The target was a Crp/Fnr family transcriptional regulator from Betaproteobacteria. Its site comprised a long helical stretch together with neighboring strands and loops.

Target sequence: MSADAQDRLPQHLLDAIAPHGLTRNFAANAILINEGDTTDSLYILLRGRVKIYASSDDGRELVLSEYGPGEYFGELSIDGERRSASIKAIEACSCRVVQGSELRQLMADHPDFAMHLTRKLIRMVRRLTEQVRSMALQDVYGRMVRVLTELSEPAGEERLLRHKLTQQDIADRVGASREMVNRVMKELTAGGYIGQREGRLVILKKLPAAW

The starting design was a 94-residue minibinder that met this site mainly through its first two helices.

Starting sequence: SRRDFEEYLEFLADVFDDVNNIVDRFDDNDDGDDDGLFYRVRAEVRDAIKRILKLFSLFVEYGDDDGDDAAEVLARIEALEERLDRREERRRRS

This is the structural model for those sequences.
Amino acid sequence: MSADAQDRLPQHLLDAIAPHGLTRNFAANAILINEGDTTDSLYILLRGRVKIYASSDDGRELVLSEYGPGEYFGELSIDGERRSASIKAIEACSCRVVQGSELRQLMADHPDFAMHLTRKLIRMVRRLTEQVRSMALQDVYGRMVRVLTELSEPAGEERLLRHKLTQQDIADRVGASREMVNRVMKELTAGGYIGQREGRLVILKKLPAAW
Amino acid sequence: SRRDFEEYLEFLADVFDDVNNIVDRFDDNDDGDDDGLFYRVRAEVRDAIKRILKLFSLFVEYGDDDGDDAAEVLARIEALEERLDRREERRRRS
């Protein structure tokens, strides 16, 4: 079972939560939560995909997480703090939005939901910590290998990226300029390590440990 | 159980220390234009840890365990929360 499957709410919790909120729709690229917001709502993604991202002062973005259907996000009314990252629809989305006042009651009525959220947050802490390590201790190549490996799945003796991604999409996840990513991608292609199939990147053979 | 909470609390404290140590070393790197992004990722780690600690407090308060064990776990949670807040204040000053 993938890590994304573990972050999806089990059906019985979806059924218990669904009556308590309102369904809202968001167009592609709509911002669901801005950095600095104090709105206290839980979003359950019913359709579409979202990304959680941080921006630097020079306009670069770093994608911290992506969520798909059955996953949830947003603030809890537990600490009342402002959001330190923004959430944007990657494609048209439909969400169930539950107000924070109802969320406390739902956690009291369904302790397994509170435990699910706790486990999800622990996994998020682990992922973000490794992202910091990757950004600070690995060169751009090492960061790119890690990102491509995480976003791919085995396809025979090769690995296929799960989604179609632009070079800018990859650069945002690596935390490097598009020019730098493009340079490394060109060298990996020339070396026969990567290619394209139906618009998706394919890792054709094991990527070298260092370039 | 109390042992489970203690293990998670140690993990969270160690992770936060690791993240801070990495970010502090990166500040010495002259070619880093990524310091804003490091700060934001660290902020997300801190926020996630704070939310986990609040959930732990709720679990302890709702548990049927011995009141002495609960008080000790809550005190450890509060100490880590204070440590997270103290680090945030130092960052703002630097």

All structures and outcomes were computed, with each verdict resting on a predicted interface and none on an experiment. Mutations were made in the binder, and each variant was compared with the working design, the best obtained up to that point.

Relative to the starting design, Gly36 to Gln made a far better predicted binder. The glycine, in the second helix, had no persistent contact with the target. Glutamine lay against target Ser56 and Asp57 and hydrogen-bonded to Asp57, including its backbone, which probably anchored this end of the helix. This variant became the working design.

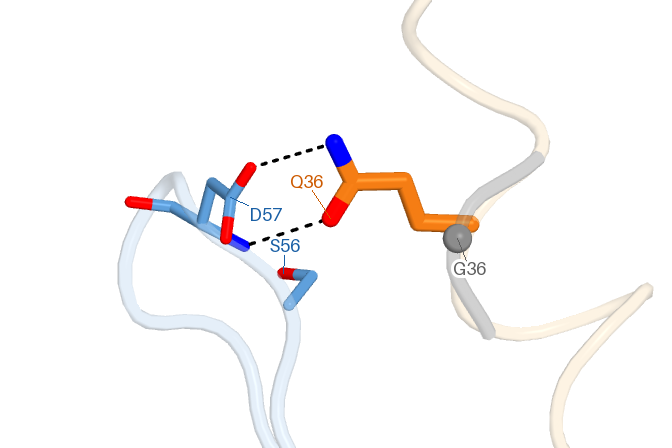
Gly36 to Gln beside target Ser56 and Asp57, with the old side chain in gray, the new one in orange and target residues in blue. The close-ups each come from a single predicted structure, whose polar contacts are dashed; a bond that most other predictions lack is treated as absent in the text.

Next to the working design, the Arg51 to Glu variant was predicted to bind far worse. The arginine, in the second helix, had rested on target Leu76, whereas the variant could not be placed reliably on the target. A shorter, negative side chain may have been unwelcome near target Glu75 and Asp79.

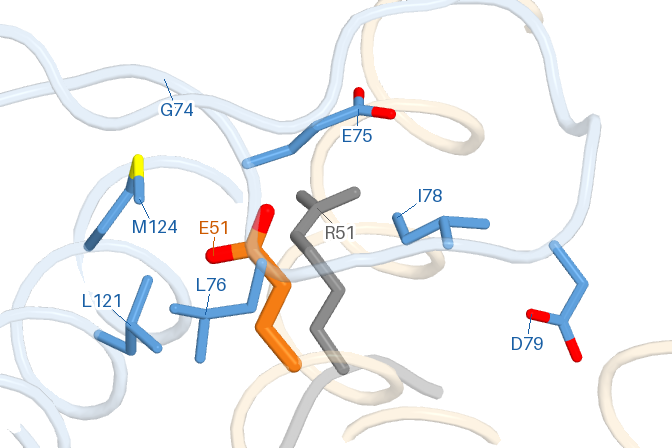
Arg51 to Glu with target Glu75, Leu76, Ile78 and Asp79.

Computational scoring placed Asp34 to Glu below the working design. In the loop before the second helix, Asp34 had made a backbone hydrogen bond to target Arg60. Glutamate formed a salt bridge with target Arg143 instead, while binder Asp33 took over the bond to Arg60 and came close to target Asp58. That meeting of like charges may have offset the new salt bridge.

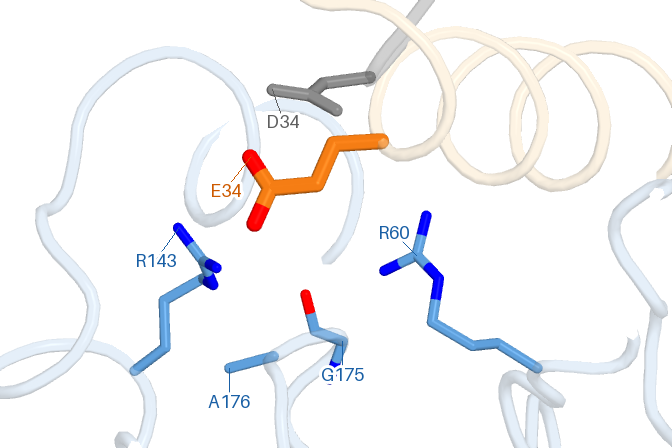
Asp34 to Glu with target Arg60 and Arg143.

With Arg40 to Tyr, modelled binding was likely looser than in the working design. This second-helix arginine had formed a salt bridge with target Glu35, packed against Ala54 and hydrogen-bonded to the Ser55 backbone. Tyrosine kept the Ala54 and Ser55 contacts and reached Ser56, but lost the salt bridge. Binder Gln36 and Leu37 also lost some packing, and salt bridges gained elsewhere evidently did not compensate.

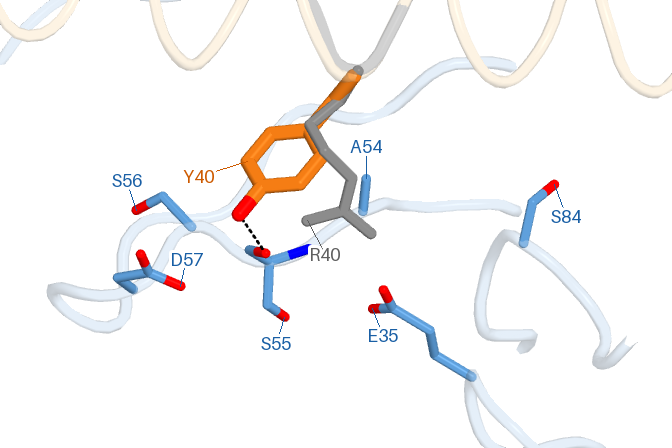
Arg40 to Tyr with target Glu35, Ala54, Ser55 and Ser56.

Arg40 to Gln made a poorer predicted binder than the working design. Glutamine preserved the contacts with target Ala54 and Ser55 but offered Glu35 a neutral hydrogen bond in place of the salt bridge. Together with the tyrosine result, this suggested that the positive charge mattered, and Arg40 was retained.

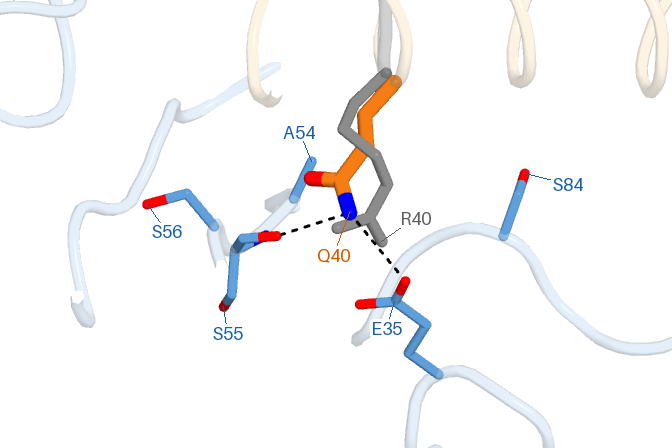
Arg40 to Gln with target Glu35, Ala54 and Ser55.

The Gln36 to Asn variant was predicted to bind far worse than the working design. Asparagine held none of glutamine's contacts with target Ser56 and Asp57, and binder Leu37 lost its packing on target Arg60. Asparagine carries the same amide on a chain one carbon shorter, so reach appeared to be what both it and glycine lacked.

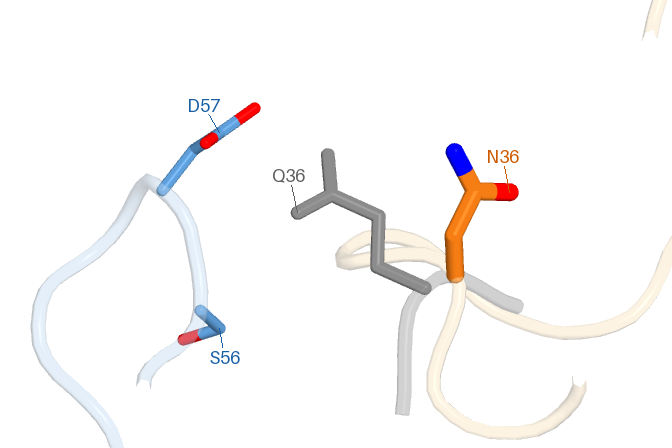
Gln36 to Asn with target Ser56 and Asp57.

The combination of Ala48 to Asp, Leu55 to Arg and Leu58 to Ser scored far below the working design in the predictions. Along the second helix, Leu55 had packed against target Met107, Leu117 and Thr118, while Ala48 grazed Met124 and Val125, and Leu58 grazed Met107. No dependable binding arrangement emerged for the variant. Charged and polar groups probably suited this largely nonpolar surface poorly, although no single mutation could be blamed.

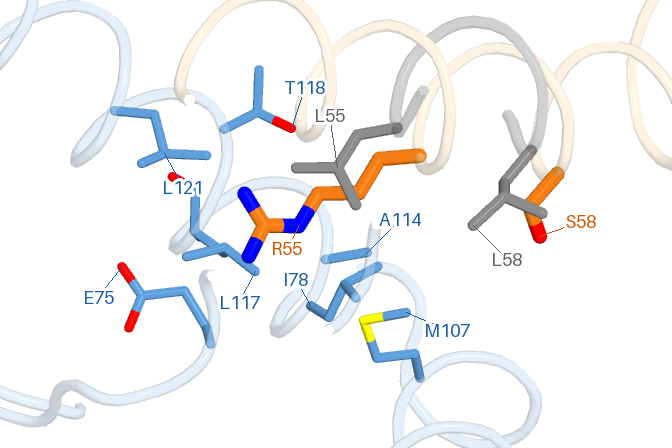
Leu55 to Arg and Leu58 to Ser, laid onto the earlier design's pose, with target Met107, Leu117 and Thr118.

For Lys54 to Arg, the model indicated looser binding than for the working design. The lysine, in the second helix, had lain against target Asp79. Arginine kept both that contact and the charge, and also touched target Ile78, so the contacts did not explain the decline.

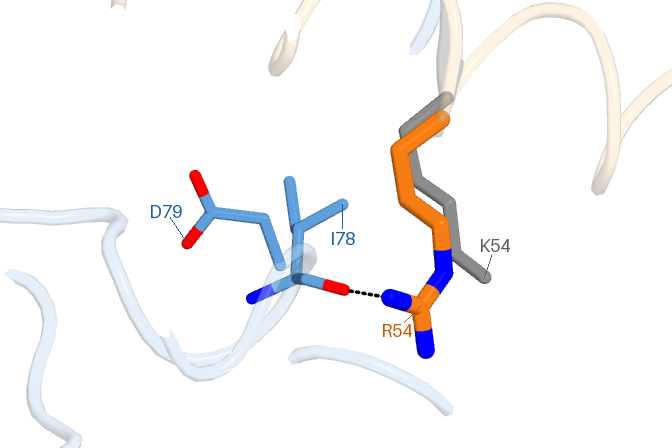
Lys54 to Arg with target Ile78 and Asp79.

Relative to the working design, Val19 to Asp gave a far poorer predicted binder. Valine had packed from the first helix onto target Thr129, and without it the model found no convincing complex. Burying a carboxylate with no positive partner is costly, which may account for the result.

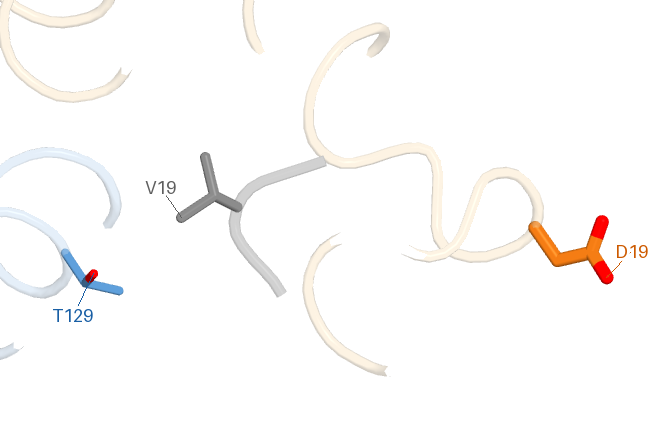
Val19 to Asp, laid onto the earlier design's pose, with target Thr129.

The Ile22 to Arg variant was expected to bind far worse than the working design. Isoleucine, a turn further along the first helix, had rested on target Val132 and Arg133. The variant's position on the target was uncertain, but arginine would plausibly have disrupted nonpolar packing and been repelled by Arg133.

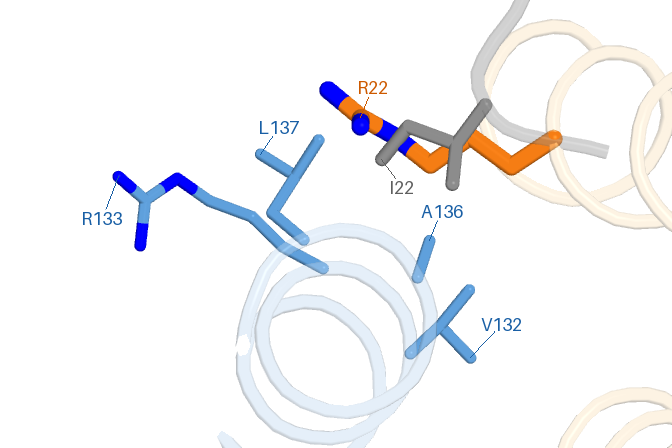
Ile22 to Arg with target Val132, Arg133, Ala136 and Leu137.

The calculations put Leu12 to Tyr, Phe26 to Tyr and Leu58 to Asp, made together, far below the working design. Phe26 had packed on target Ala136, while Leu12 and Leu58 only brushed target Val125 and Met107, respectively. The variant could not be positioned with confidence. Each mutation added polarity at a nonpolar contact, a possible cause, but their effects were not separated.

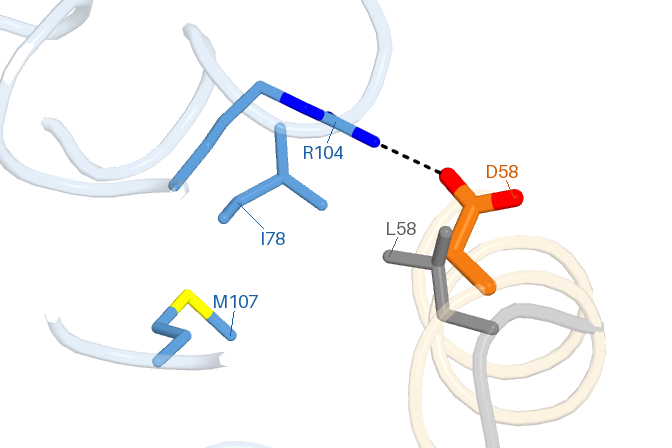
Leu58 to Asp with target Ile78, Arg104 and Met107.

With Asp34 to Tyr, predicted binding was looser than in the working design. The backbone hydrogen bond to target Arg60 disappeared, and the ring made only glancing contact with target Arg60, Met135 and Arg143. Both larger replacements had lost that bond at position 34, suggesting that the short aspartate better suited the local shape of the loop.

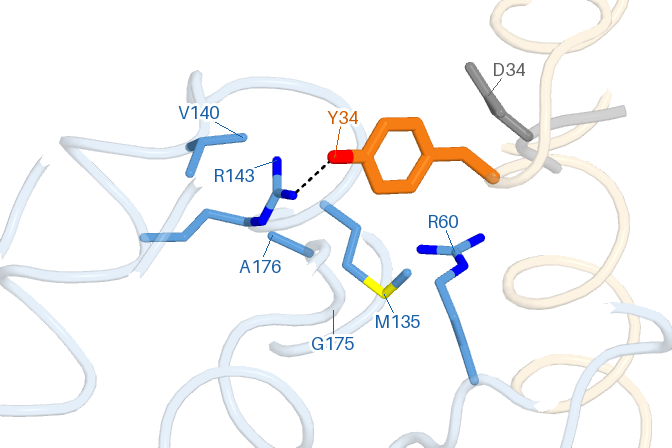
Asp34 to Tyr with target Arg60, Met135 and Arg143.

Phe59 to Leu made a better predicted binder than the working design. Phenylalanine, late in the second helix, had packed on target Ala114 and Met115. Leucine kept both and added Pro111, while binder Leu12 gained contact with target Ile122, and binder Glu44 with target Ala85. The smaller, still nonpolar side chain may have let the helix settle more closely. The mutation was carried forward.

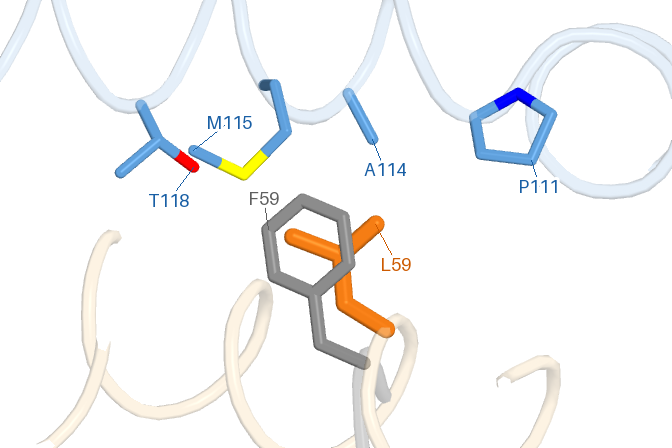
Phe59 to Leu with target Pro111, Ala114, Met115 and Thr118.

A variant combining Asp30 to Asn, Phe38 to Leu and Val41 to Leu was predicted to bind better than the working design. Loop residue 30 had no lasting target contact in either form. In the second helix, Leu38 kept phenylalanine's packing on target Val132 and Ala136 but gave up Met135. Leu41 retained valine's contacts with target Gln131 and Val132, lost Leu128, and reached Leu62, Leu64 and Met135. Shifting bulk from position 38 to 41 may have better filled the space between the target's strands and helix, although no mutation was tested alone. All three entered the working design.

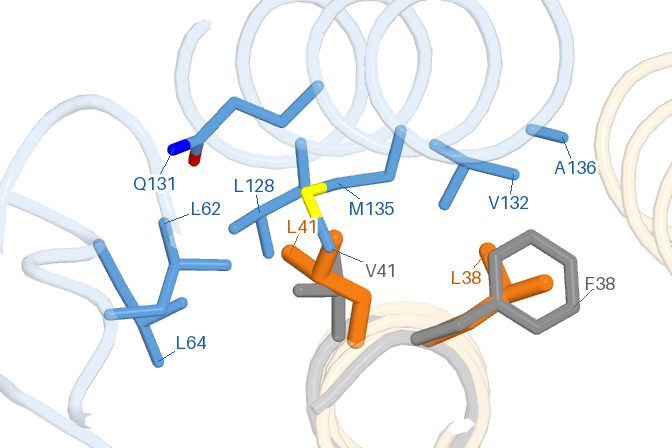
Phe38 to Leu and Val41 to Leu with target Leu62, Leu64, Gln131, Val132, Met135 and Ala136.

Computational scoring placed the combination of Asn29 to Phe, Asp47 to Ser and Lys54 to Asn far below the working design. Residue 29, in the first helix, stayed out of regular contact. Asp47 had hydrogen-bonded to target Ser84, whereas serine only skimmed Glu81 and Ser84. Lys54, which by then hydrogen-bonded to the backbone of target Ser77, lost that bond as asparagine but still touched Ile78. The lost hydrogen bonds may have outweighed the removal of a positive charge near target Arg104, though individual contributions remained unknown.

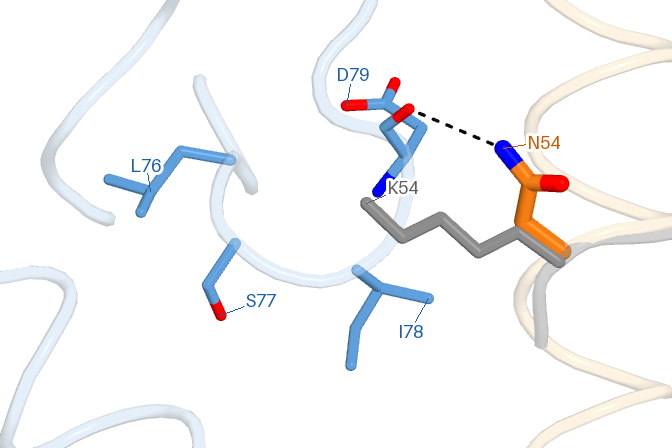
Lys54 to Asn with target Leu76, Ser77, Ile78 and Asp79.

With Ser1 to Met, Asp33 to Gly and Asp65 to Glu, modelled binding was about on par with the working design. All three positions lay in loops and had no sustained target contact before or after, consistent with the lack of effect. The mutations were not kept.

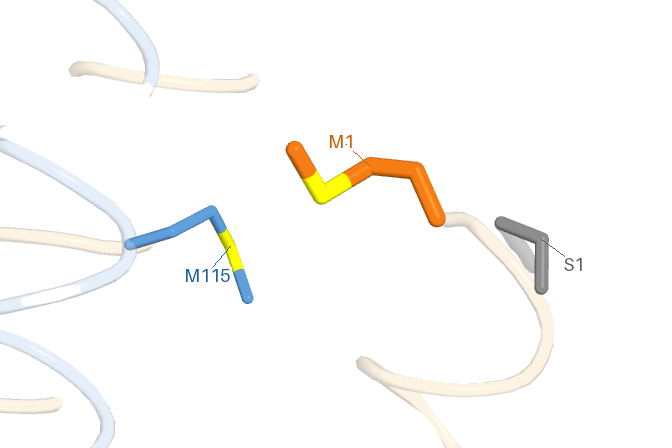
Ser1 to Met with target Met115.

The best design overall carried Asp30 to Asn, Gly36 to Gln, Phe38 to Leu, Val41 to Leu and Phe59 to Leu. It was predicted to bind far better than the starting design, with a confidently modelled interface.

Final sequence: SRRDFEEYLEFLADVFDDVNNIVDRFDDNNDGDDDQLLYRLRAEVRDAIKRILKLFSLLVEYGDDDGDDAAEVLARIEALEERLDRREERRRRS

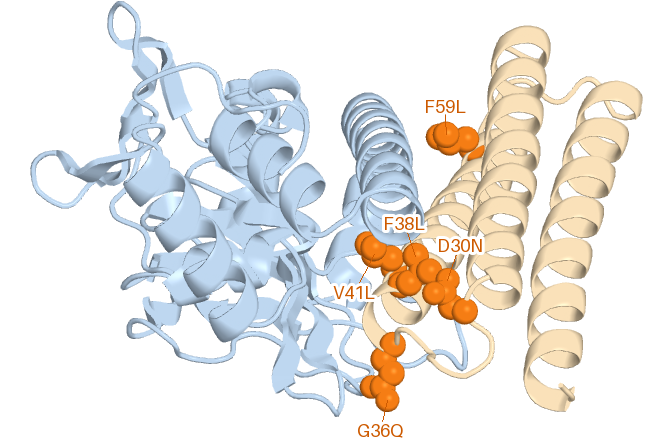
The final complex, with the target in pale blue, the binder in pale orange and side chains differing from the start as orange spheres.

Overall, the predictions favored a nonpolar binder face along the target's helical stretch from Met107 to Ala136. Binder Val19, Ile22, Phe26 and Leu55 contributed to this face, and leucine was favored at 59 and, as part of a combined change, at 38 and 41. Around it, the predictions favored polar side chains of specific length and charge: glutamine at 36 to reach target Asp57, arginine at 40 to pair with target Glu35, arginine at 51 against target Leu76, and aspartate at 34 in the loop. Binder Asp47 and Lys54, hydrogen-bonded to target Ser84 and Ser77, also appeared worth keeping, on less direct evidence. The predictions disfavored charges on the nonpolar face, a shorter side chain at 36, neutral residues at 40, an acid at 51, larger residues at 34 and arginine at 54.